Interviewer: An arginine sits on a strand in the middle of this site, with acidic and hydrophobic side chains nearby. The target is an SHSP domain-containing protein from Cytophagales, and the binder is an antibody Fv.

The target sequence is: MPLIRQLQWDELDLLQGLEVIPTEYDDGAGVQYRVEKQGLVLLISLWPATGVVDVTLTHPAADAILLDLRVAVRGTVRYNNDKRGEYLEFPDCVLVSRLGLGEEEAAFSPNLAGRSMLVAVRPHVSIFFE

The starting design is: VH: QVQLQESGPGLVKPSETLSLTCTVSGFSVKFFNFHWVRQAPGKGLEWLGVILPRGGTSYNTPFTSRLTISVDTSKNQFSLKLSSVTAADTAVYYCAREYNNSLAHWGQGTLVTVSS VL: EIVLTQSPDFQSVTPKEKVTITCRASQSVYKFLHWYQQKPDQSPKLLIKHASTLQSGIPSRFSGSGSGTDFTLTINSLEAEDAATYYCQQSYKSPWTFGQGTKLEIK

The two are predicted to dock like this:
């Protein structure tokens, strides 16, 4: 059975990691963090009812979307400050196609291994999986 | 380099719909949050709402039943519609672009008068 | 809704003097408090963002301080061109709200 609603976060952790306040929309069904830094725009949208997070990185001056992905997040997002610097850790992520109907539920199968997605905005925007 | 310009009728009859367009140059509207703010003559600033790059919206509480903010990416514009207007809706209407939860870029504003 | 209360509502000031305007929030907005200047018949202009960060292009005589509920805008040697209405604004919670404004005039 899919494990739904594992995505959790503390707003103060995200504030510390992203340095911005989110916009709530769709009657609170989703929240979006938007960070402009060094000519890039990072958008992080969190959907707690489905447990998915959308990450979009854009370069507006080039009229370009650099990254546009959706992950199923199977745990609590945490702020970390260690040898790699300050970042948010989105644990146990599984990539989900934005066009794949039903793929979200499959992504929460306990048999699928996920990867942590690490997001930093200091000193600049970076995203990597481990 | 970023410019925002409001346009629309300066006079609207009571009970009708106020409709304004903000034309954006320098950047595509699909990358930013855009806001509407108004100012009644001689009064302070009032936030109306915001539209996000993918079309999500959030409105100030008194306006939730009357206000629609929308975006047209093909024209690089976003719009405001305010239904059932009264004299209390007479104001200068500003569009603005958000930067990290602040309003860094503003249009010049357009006065809309609600009168018979 | 978070209410922002500015003080004073109006101030008549002499050029080259230091001017202090305060903004008090009804609940904590952390550092998500911004200051705008509006001259007659003009749109608002962002001066200070996130309580204390000077916006690009704004003269260094302007500064902001505070966090939580108590914030201050300071003009450290008033010039004639600074005659305007000043607004604080919070973006911590929807709906975004503005203070009632502080009008500065030159003596």
């Amino acid at each position: 059975m899919p494990l739904i609603r594992q995505l959790q976060w503390d707003e103060l952790d995200l504030l510390q990691g992203l340095e911005v306040i989110p916009t709530e929309y769709d009657d609170g069904a989703g929240v979006q963090y938007r960070v402009e830094k060094q000519g890039l725009v990072l958008l992080i949208s969190l959907w707690p009812a489905t447990g998915v997070v959308d990450v979009t990185l854009t370069h507006p001056a080039a009229d370009a979307i650099l990254l546009d992905l959706r992950v199923a997040v199977r745990g609590t997002v945490r702020y970390n400050n260690d040898k790699r610097g300050e970042y948010l850790e989105f644990p146990d992520c599984v990539l989900v196609s934005r066009l794949g109907l039903g793929e979200e539920e499959a992504a929460f199968s306990p048999n699928l291994a996920g990867r942590s997605m690490l997001v930093a905005v200091r000193p600049h925007v970076s995203i990597f999986f481990e | 380099q970023v410019q925002l310009q409001e346009s629309g009728p300066g006079l609207v009859k009571p009970s009708e719909t106020l409709s304004l367009t903000c034309t954006v140059s320098g950047f595509s509207v699909k990358f930013f949050n855009f806001h509407w703010v108004r100012q009644a003559p001689g009064k302070g600033l009032e936030w109306l709402g915001v539209i996000l790059p993918r079309g999500g919206t959030s409105y100030n509480t008194p306006f939730t039943s009357r206000l629609t903010i929308s975006v047209d990416t093909s024209k690089n514009q976003f719009s405001l519609k305010l239904s059932s207007v009264t004299a209390a809706d007479t104001a200068v209407y500003y569009c603005a672009r958000e930067y990290n939860n602040s309003l860094a870029h503003w249009g010049q504003g357009t006065l809309v008068t609600v009168s018979s | 809704e978070i209410v922002l209360t500015q003080s004073p509502d109006f101030q008549s000031v002499t050029p080259k003097e230091k001017v202090t305007i305060t903004c008090r929030a009804s609940q904590s907005v952390y550092k998500f408090l911004h200051w705008y200047q509006q001259k007659p018949d003009q749109s608002p202009k962002l001066l200070i963002k996130h309580a204390s960060t000077l916006q690009s292009g704004i003269p260094s005589r302007f500064s902001g301080s505070g966090s939580g509920t108590d914030f201050t805008l300071t003009i450290n040697s008033l010039e004639a061109e600074d005659a305007a209405t000043y607004y604080c604004q919070q973006s911590y919670k929807s709906p975004w709200t503005f203070g009632q404004g502080t009008k500065l005039e030159i003596k």

How should we read the comparisons?

Designer: Every structure and every verdict on binding here is computed, not measured. HC and LC mark the antibody's heavy and light chains, each numbered sequentially. Each candidate is compared with the parent sequence, meaning the best design so far.

Interviewer: What happens with HC phenylalanine 31 to lysine and HC asparagine 33 to lysine?

Designer: The candidate comes out far behind in the prediction. HC Phe31, in CDR-H1, rests against target Thr58, Pro60 and Asp63, while HC Asn33 grazes target Arg34. No reliable pose emerges, but lost ring packing and positive charge near that arginine are plausible causes.

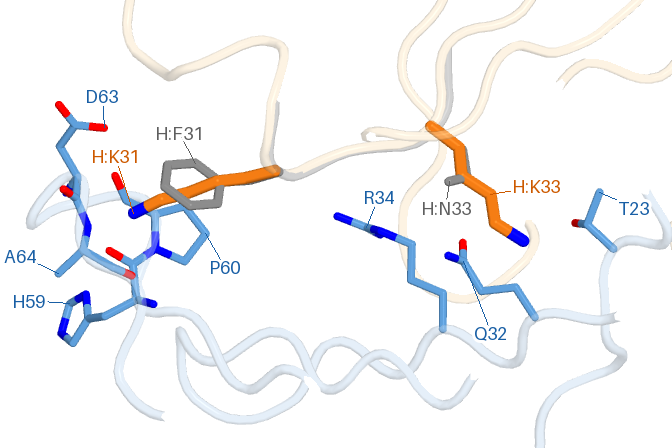
HC phenylalanine 31 and asparagine 33 to lysine, overlaid on the parent pose near target Arg34, Pro60 and Asp63, with old side chains gray, new ones orange and target residues blue. Here and below, any dashes link polar atoms that lie close in one sampled model; some don't hold up in repeat predictions, and the text doesn't count them.

Interviewer: And HC leucine 52 to glycine with LC serine 91 to aspartate?

Designer: That is predicted to be strongly deleterious. HC Leu52, in CDR-H2, covers target Thr23, Tyr25 and Gln32, and LC Ser91 brushes target Ile21. The new placement is uncertain, though glycine presumably leaves a gap, and aspartate may bring charge beside a hydrophobic residue.

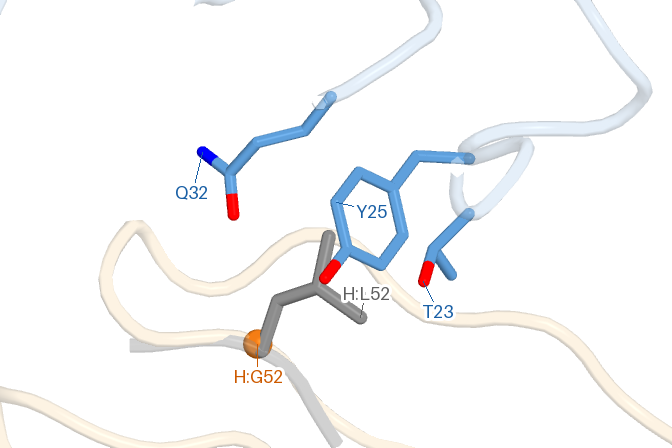
HC leucine 52 to glycine, with target Thr23, Tyr25 and Gln32.

Interviewer: What about HC tyrosine 99 to lysine and HC asparagine 100 to valine?

Designer: They come out behind in the prediction. Both original CDR-H3 residues lie against target Glu36, and HC Asn100 hydrogen-bonds to its backbone. A valine side chain cannot make such a bond, although without a dependable pose that explanation stays tentative.

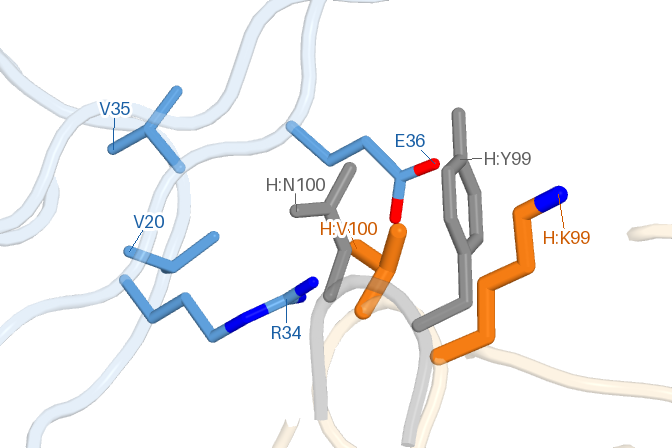
HC tyrosine 99 to lysine and asparagine 100 to valine, with target Val20 and Glu36.

Interviewer: How does HC lysine 30 to histidine fare with LC tyrosine 92 to phenylalanine?

Designer: The pair is predicted to be deleterious, and its geometry is unresolved. HC Lys30 forms a salt bridge with target Asp63, which a mostly neutral histidine would probably lose. LC Tyr92, lying against target Ile21, gives up its hydroxyl, so either mutation could matter.

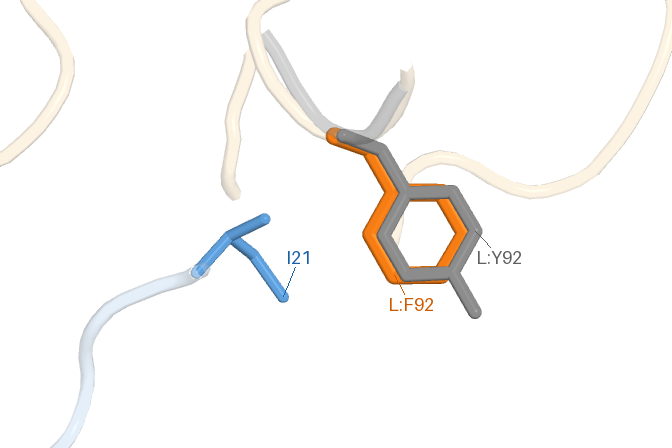
LC tyrosine 92 to phenylalanine, beside target Ile21.

Interviewer: Take HC phenylalanine 31 to isoleucine with HC asparagine 100 to leucine.

Designer: This falls far behind in the prediction, with no trustworthy pose. Branched isoleucine may fit target Thr58 and Pro60 less well than a flat ring, and leucine lacks the amide suited to the backbone of target Glu36.

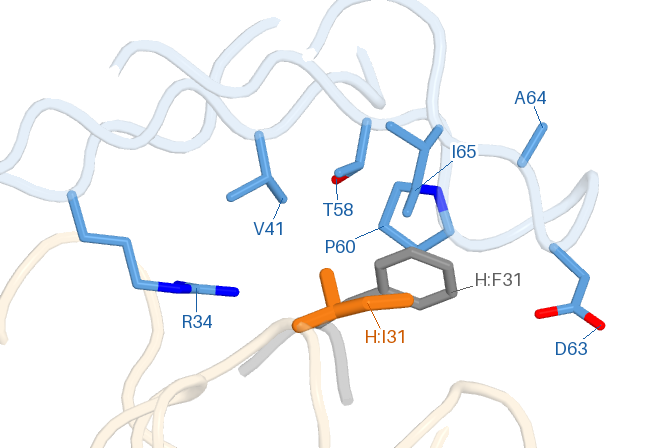
HC phenylalanine 31 to isoleucine, overlaid on the parent pose near target Thr58, Pro60 and Asp63.

Interviewer: What of HC arginine 54 to asparagine and HC glutamate 98 to lysine?

Designer: The prediction puts them behind. HC Arg54 hydrogen-bonds to target Thr56 and pairs with target Asp68, though it also sits near the like-charged target Arg98. HC Glu98 lightly touches target Arg34 and Glu36. The lost salt bridge or the charge reversal could be responsible, but the new arrangement is unclear.

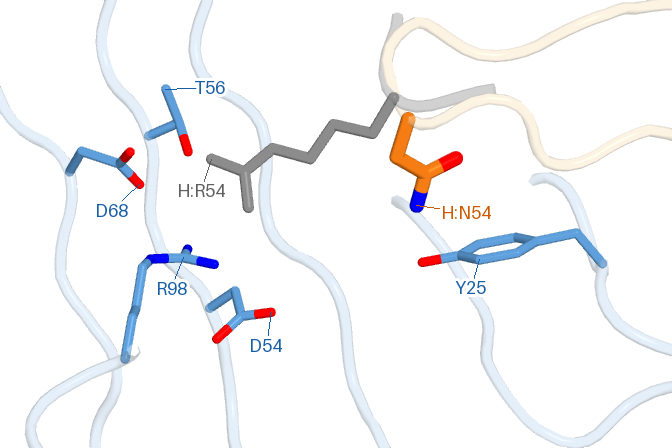
HC arginine 54 to asparagine, overlaid on the parent pose near target Thr56, Asp68 and Arg98.

Interviewer: And HC phenylalanine 31 to leucine with HC valine 50 to asparagine?

Designer: They are predicted to be strongly deleterious, and no pose is convincing. Leucine keeps the hydrophobicity but loses the ring that meets target Pro60. HC Val50 has no consistent target contact, so any effect there may be indirect.

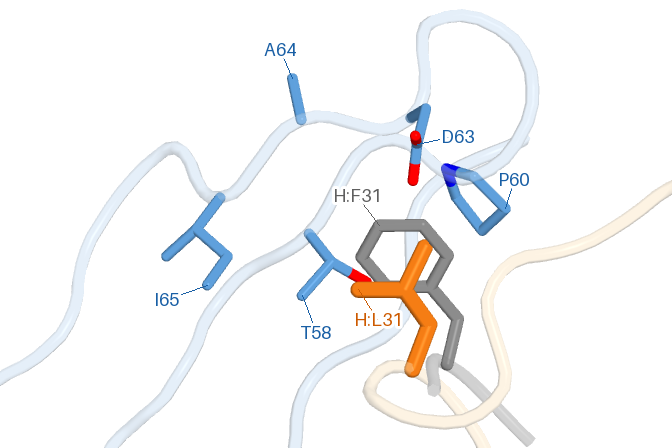
HC phenylalanine 31 to leucine, with target Thr58, Pro60 and Asp63.

Interviewer: How about HC tyrosine 99 to arginine and LC phenylalanine 32 to leucine?

Designer: This candidate comes out behind in the prediction. LC Phe32, in CDR-L1, covers a hydrophobic patch of target Leu15, Val20 and Ile21. Leucine may cover less of it, and the HC ring against target Glu36 also goes. The replacements cannot be placed reliably.

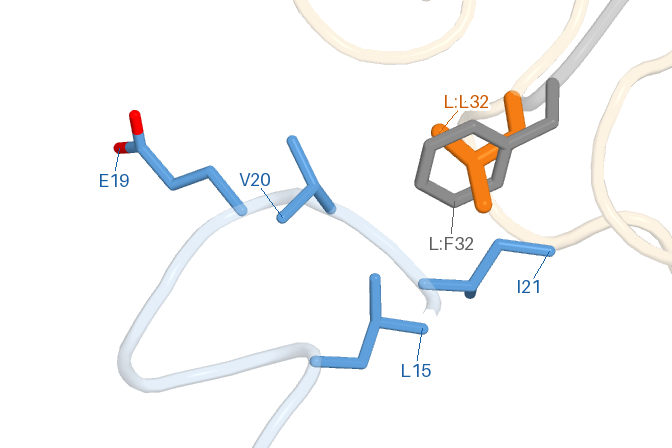
LC phenylalanine 32 to leucine, with target Leu15, Val20 and Ile21.

Interviewer: What follows from HC glutamate 98 to arginine and LC phenylalanine 32 to tryptophan?

Designer: The predicted effect is strongly deleterious. Tryptophan might crowd that same patch, and the new arginine might repel target Arg34. With no settled pose, both ideas remain inferences.

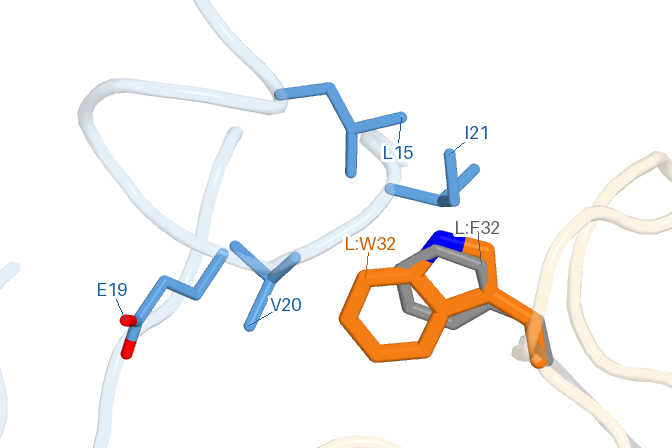
LC phenylalanine 32 to tryptophan, overlaid on the parent pose near target Leu15, Val20 and Ile21.

Interviewer: And HC phenylalanine 32 to tyrosine with HC arginine 54 to phenylalanine?

Designer: That comes out far ahead in the prediction and becomes the parent sequence. HC Phe54 trades arginine's hydrogen bond and salt bridge for packing against target Leu43 and Thr56, and removes the positive charge near target Arg98. HC Tyr32 keeps contact with target Arg34 and Pro60 but lets go of Glu36 and Val41, while HC Phe31 now reaches target Ile65. A neutral ring seems to suit the surface around target Leu43, though the two mutations share the credit.

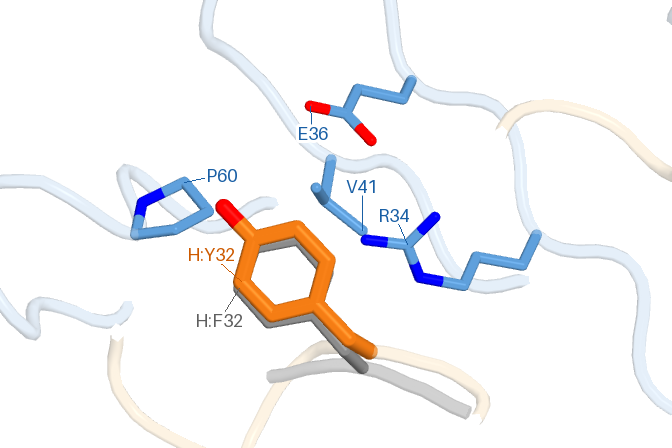
HC phenylalanine 32 to tyrosine, with target Arg34, Glu36, Val41 and Pro60.

Interviewer: What about HC asparagine 33 to aspartate and HC leucine 52 to valine?

Designer: They land far behind in the prediction. HC Asp33 turns a glancing contact with target Arg34 into a salt bridge, but HC Arg97 now lies close to that same positive charge. HC Val52 holds target Thr23 while losing Tyr25 and Gln32. Those costs may outweigh the new bridge.

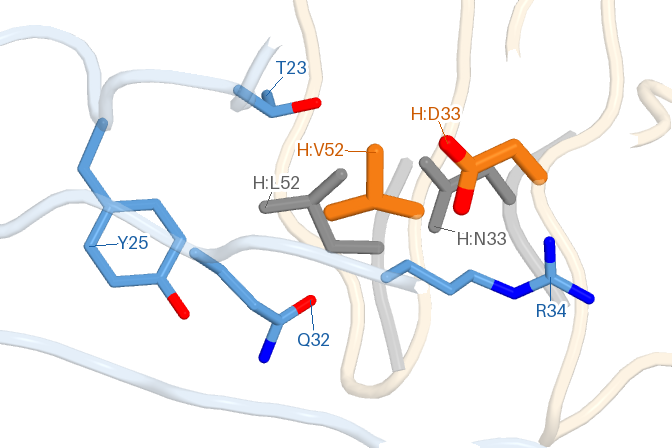
HC asparagine 33 to aspartate and leucine 52 to valine, with target Thr23, Tyr25, Gln32 and Arg34.

Interviewer: How do HC phenylalanine 31 to tyrosine and HC tyrosine 99 to glutamate fare?

Designer: Together they are predicted to be beneficial, and both carry forward. HC Tyr31 keeps its backbone hydrogen bond to target Arg34 and its packing against Thr58, Pro60 and Asp63. It loses target Ile65 but adds hydrogen bonds to Asp63 and the backbone of Ala64. HC Thr57 also gains a backbone hydrogen bond with target Asp26. HC Glu99 swaps packing against target Glu36 for a like-charge encounter, so it may simply be tolerated alongside the new bonds.

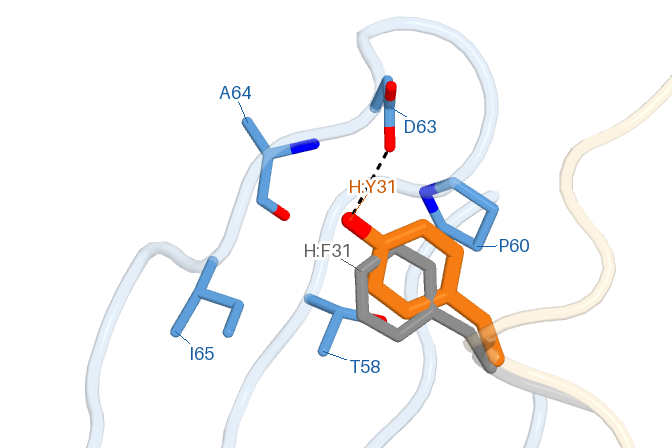
HC phenylalanine 31 to tyrosine, with target Thr58, Pro60, Asp63 and Ala64.

Interviewer: Consider HC asparagine 33 to aspartate with HC phenylalanine 54 to leucine.

Designer: The prediction places it far behind. HC Asp33 again pairs with target Arg34, but HC Leu54 leaves target Leu43 and Thr56 and only skims Tyr25. Neighbouring HC residues lose contacts with target Gln32, Leu43 and Asp26, suggesting that the ring helps seat the whole CDR-H2 loop.

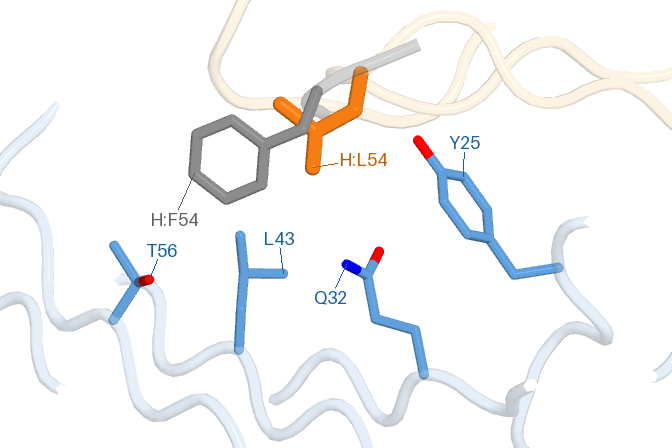
HC phenylalanine 54 to leucine, with target Tyr25, Leu43 and Thr56.

Interviewer: And HC tyrosine 31 to proline with HC asparagine 101 to methionine?

Designer: This is predicted to be strongly deleterious, leaving no credible pose. Proline has neither tyrosine's aromatic ring and hydroxyl nor a backbone NH. HC Asn101 sits against target Val20 and Ile21 and hydrogen-bonds to the latter's backbone, a role methionine is unlikely to fill.

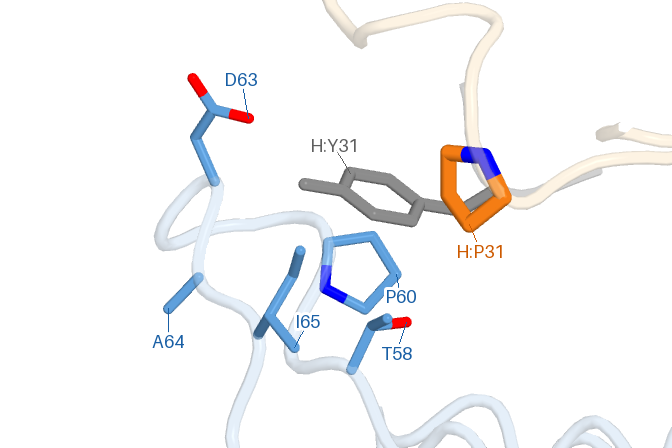
HC tyrosine 31 to proline, with target Thr58, Pro60 and Asp63.

Interviewer: What happens with HC asparagine 33 to aspartate and LC phenylalanine 32 to valine?

Designer: It comes out far behind in the prediction. LC Val32 keeps target Leu15 and Ile21 but loses Val20. The antibody shifts, shedding HC packing against target Arg34, Gln32 and Leu43. The salt bridge from HC Asp33 to target Arg34 appears again, and apparently does not compensate.

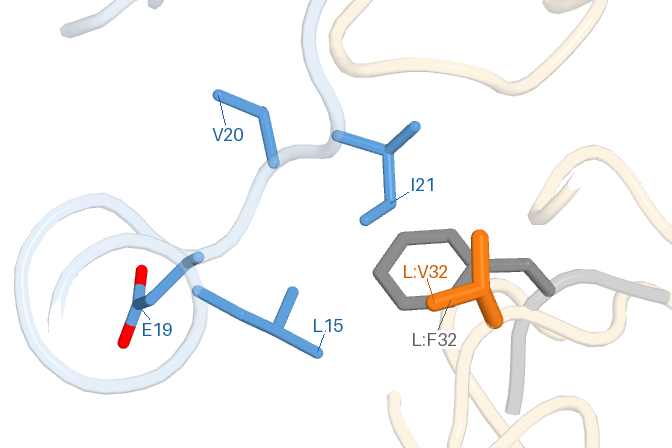
LC phenylalanine 32 to valine, with target Leu15, Val20 and Ile21.

Interviewer: How about HC leucine 52 to valine with LC glutamine 55 to glutamate?

Designer: This candidate comes out ahead in the prediction, and both mutations are kept. HC Val52 retains target Thr23 and Gln32 while losing Tyr25, and LC position 55 has no consistent target contact before or after. The contacts do not explain the gain. It does hint that valine's earlier setback owes more to the accompanying aspartate, although the parent sequences differ.

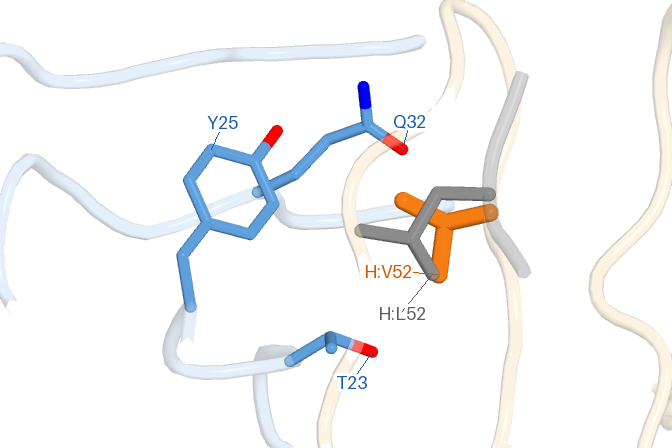
HC leucine 52 to valine, with target Thr23, Tyr25 and Gln32.

Interviewer: Which design ranks highest overall?

Designer: That one, far ahead of the start in the prediction and with a confidently modelled interface. It carries HC Tyr31, Tyr32, Val52, Phe54 and Glu99, plus LC Glu55.

Its sequence is: VH: QVQLQESGPGLVKPSETLSLTCTVSGFSVKYYNFHWVRQAPGKGLEWLGVIVPFGGTSYNTPFTSRLTISVDTSKNQFSLKLSSVTAADTAVYYCAREENNSLAHWGQGTLVTVSS VL: EIVLTQSPDFQSVTPKEKVTITCRASQSVYKFLHWYQQKPDQSPKLLIKHASTLESGIPSRFSGSGSGTDFTLTINSLEAEDAATYYCQQSYKSPWTFGQGTKLEIK

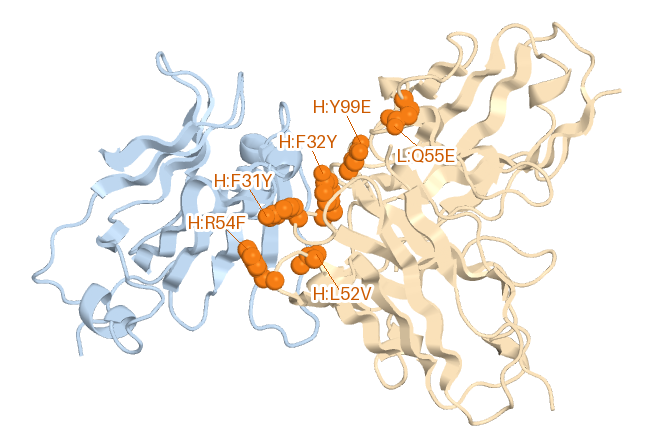
The whole final complex, with the target pale blue, the binder pale orange and side chains that differ from the start as orange spheres.

Interviewer: So what does this target want from a binder?

Designer: The predictions favor aromatic rings on its exposed packing surfaces: HC Tyr31 over target Thr58 and Pro60, with hydrogen bonds to Asp63 and Ala64; HC Tyr32 against target Arg34; HC Phe54 on target Leu43 and Thr56; and LC Phe32 on target Leu15, Val20 and Ile21. They also favor a branched hydrophobic residue at HC 52, lysine at HC 30 facing target Asp63, and asparagines at HC 100 and 101 that hydrogen-bond to the target's backbone.

They disfavor nonaromatic residues at HC 31 and 54, glycine at HC 52, a smaller or larger side chain at LC 32, and positive charge at HC 98 or 99. Either charge at HC 33 also fares poorly, even when a salt bridge forms. Because every mutation comes paired with another, each of these single-position preferences remains an inference.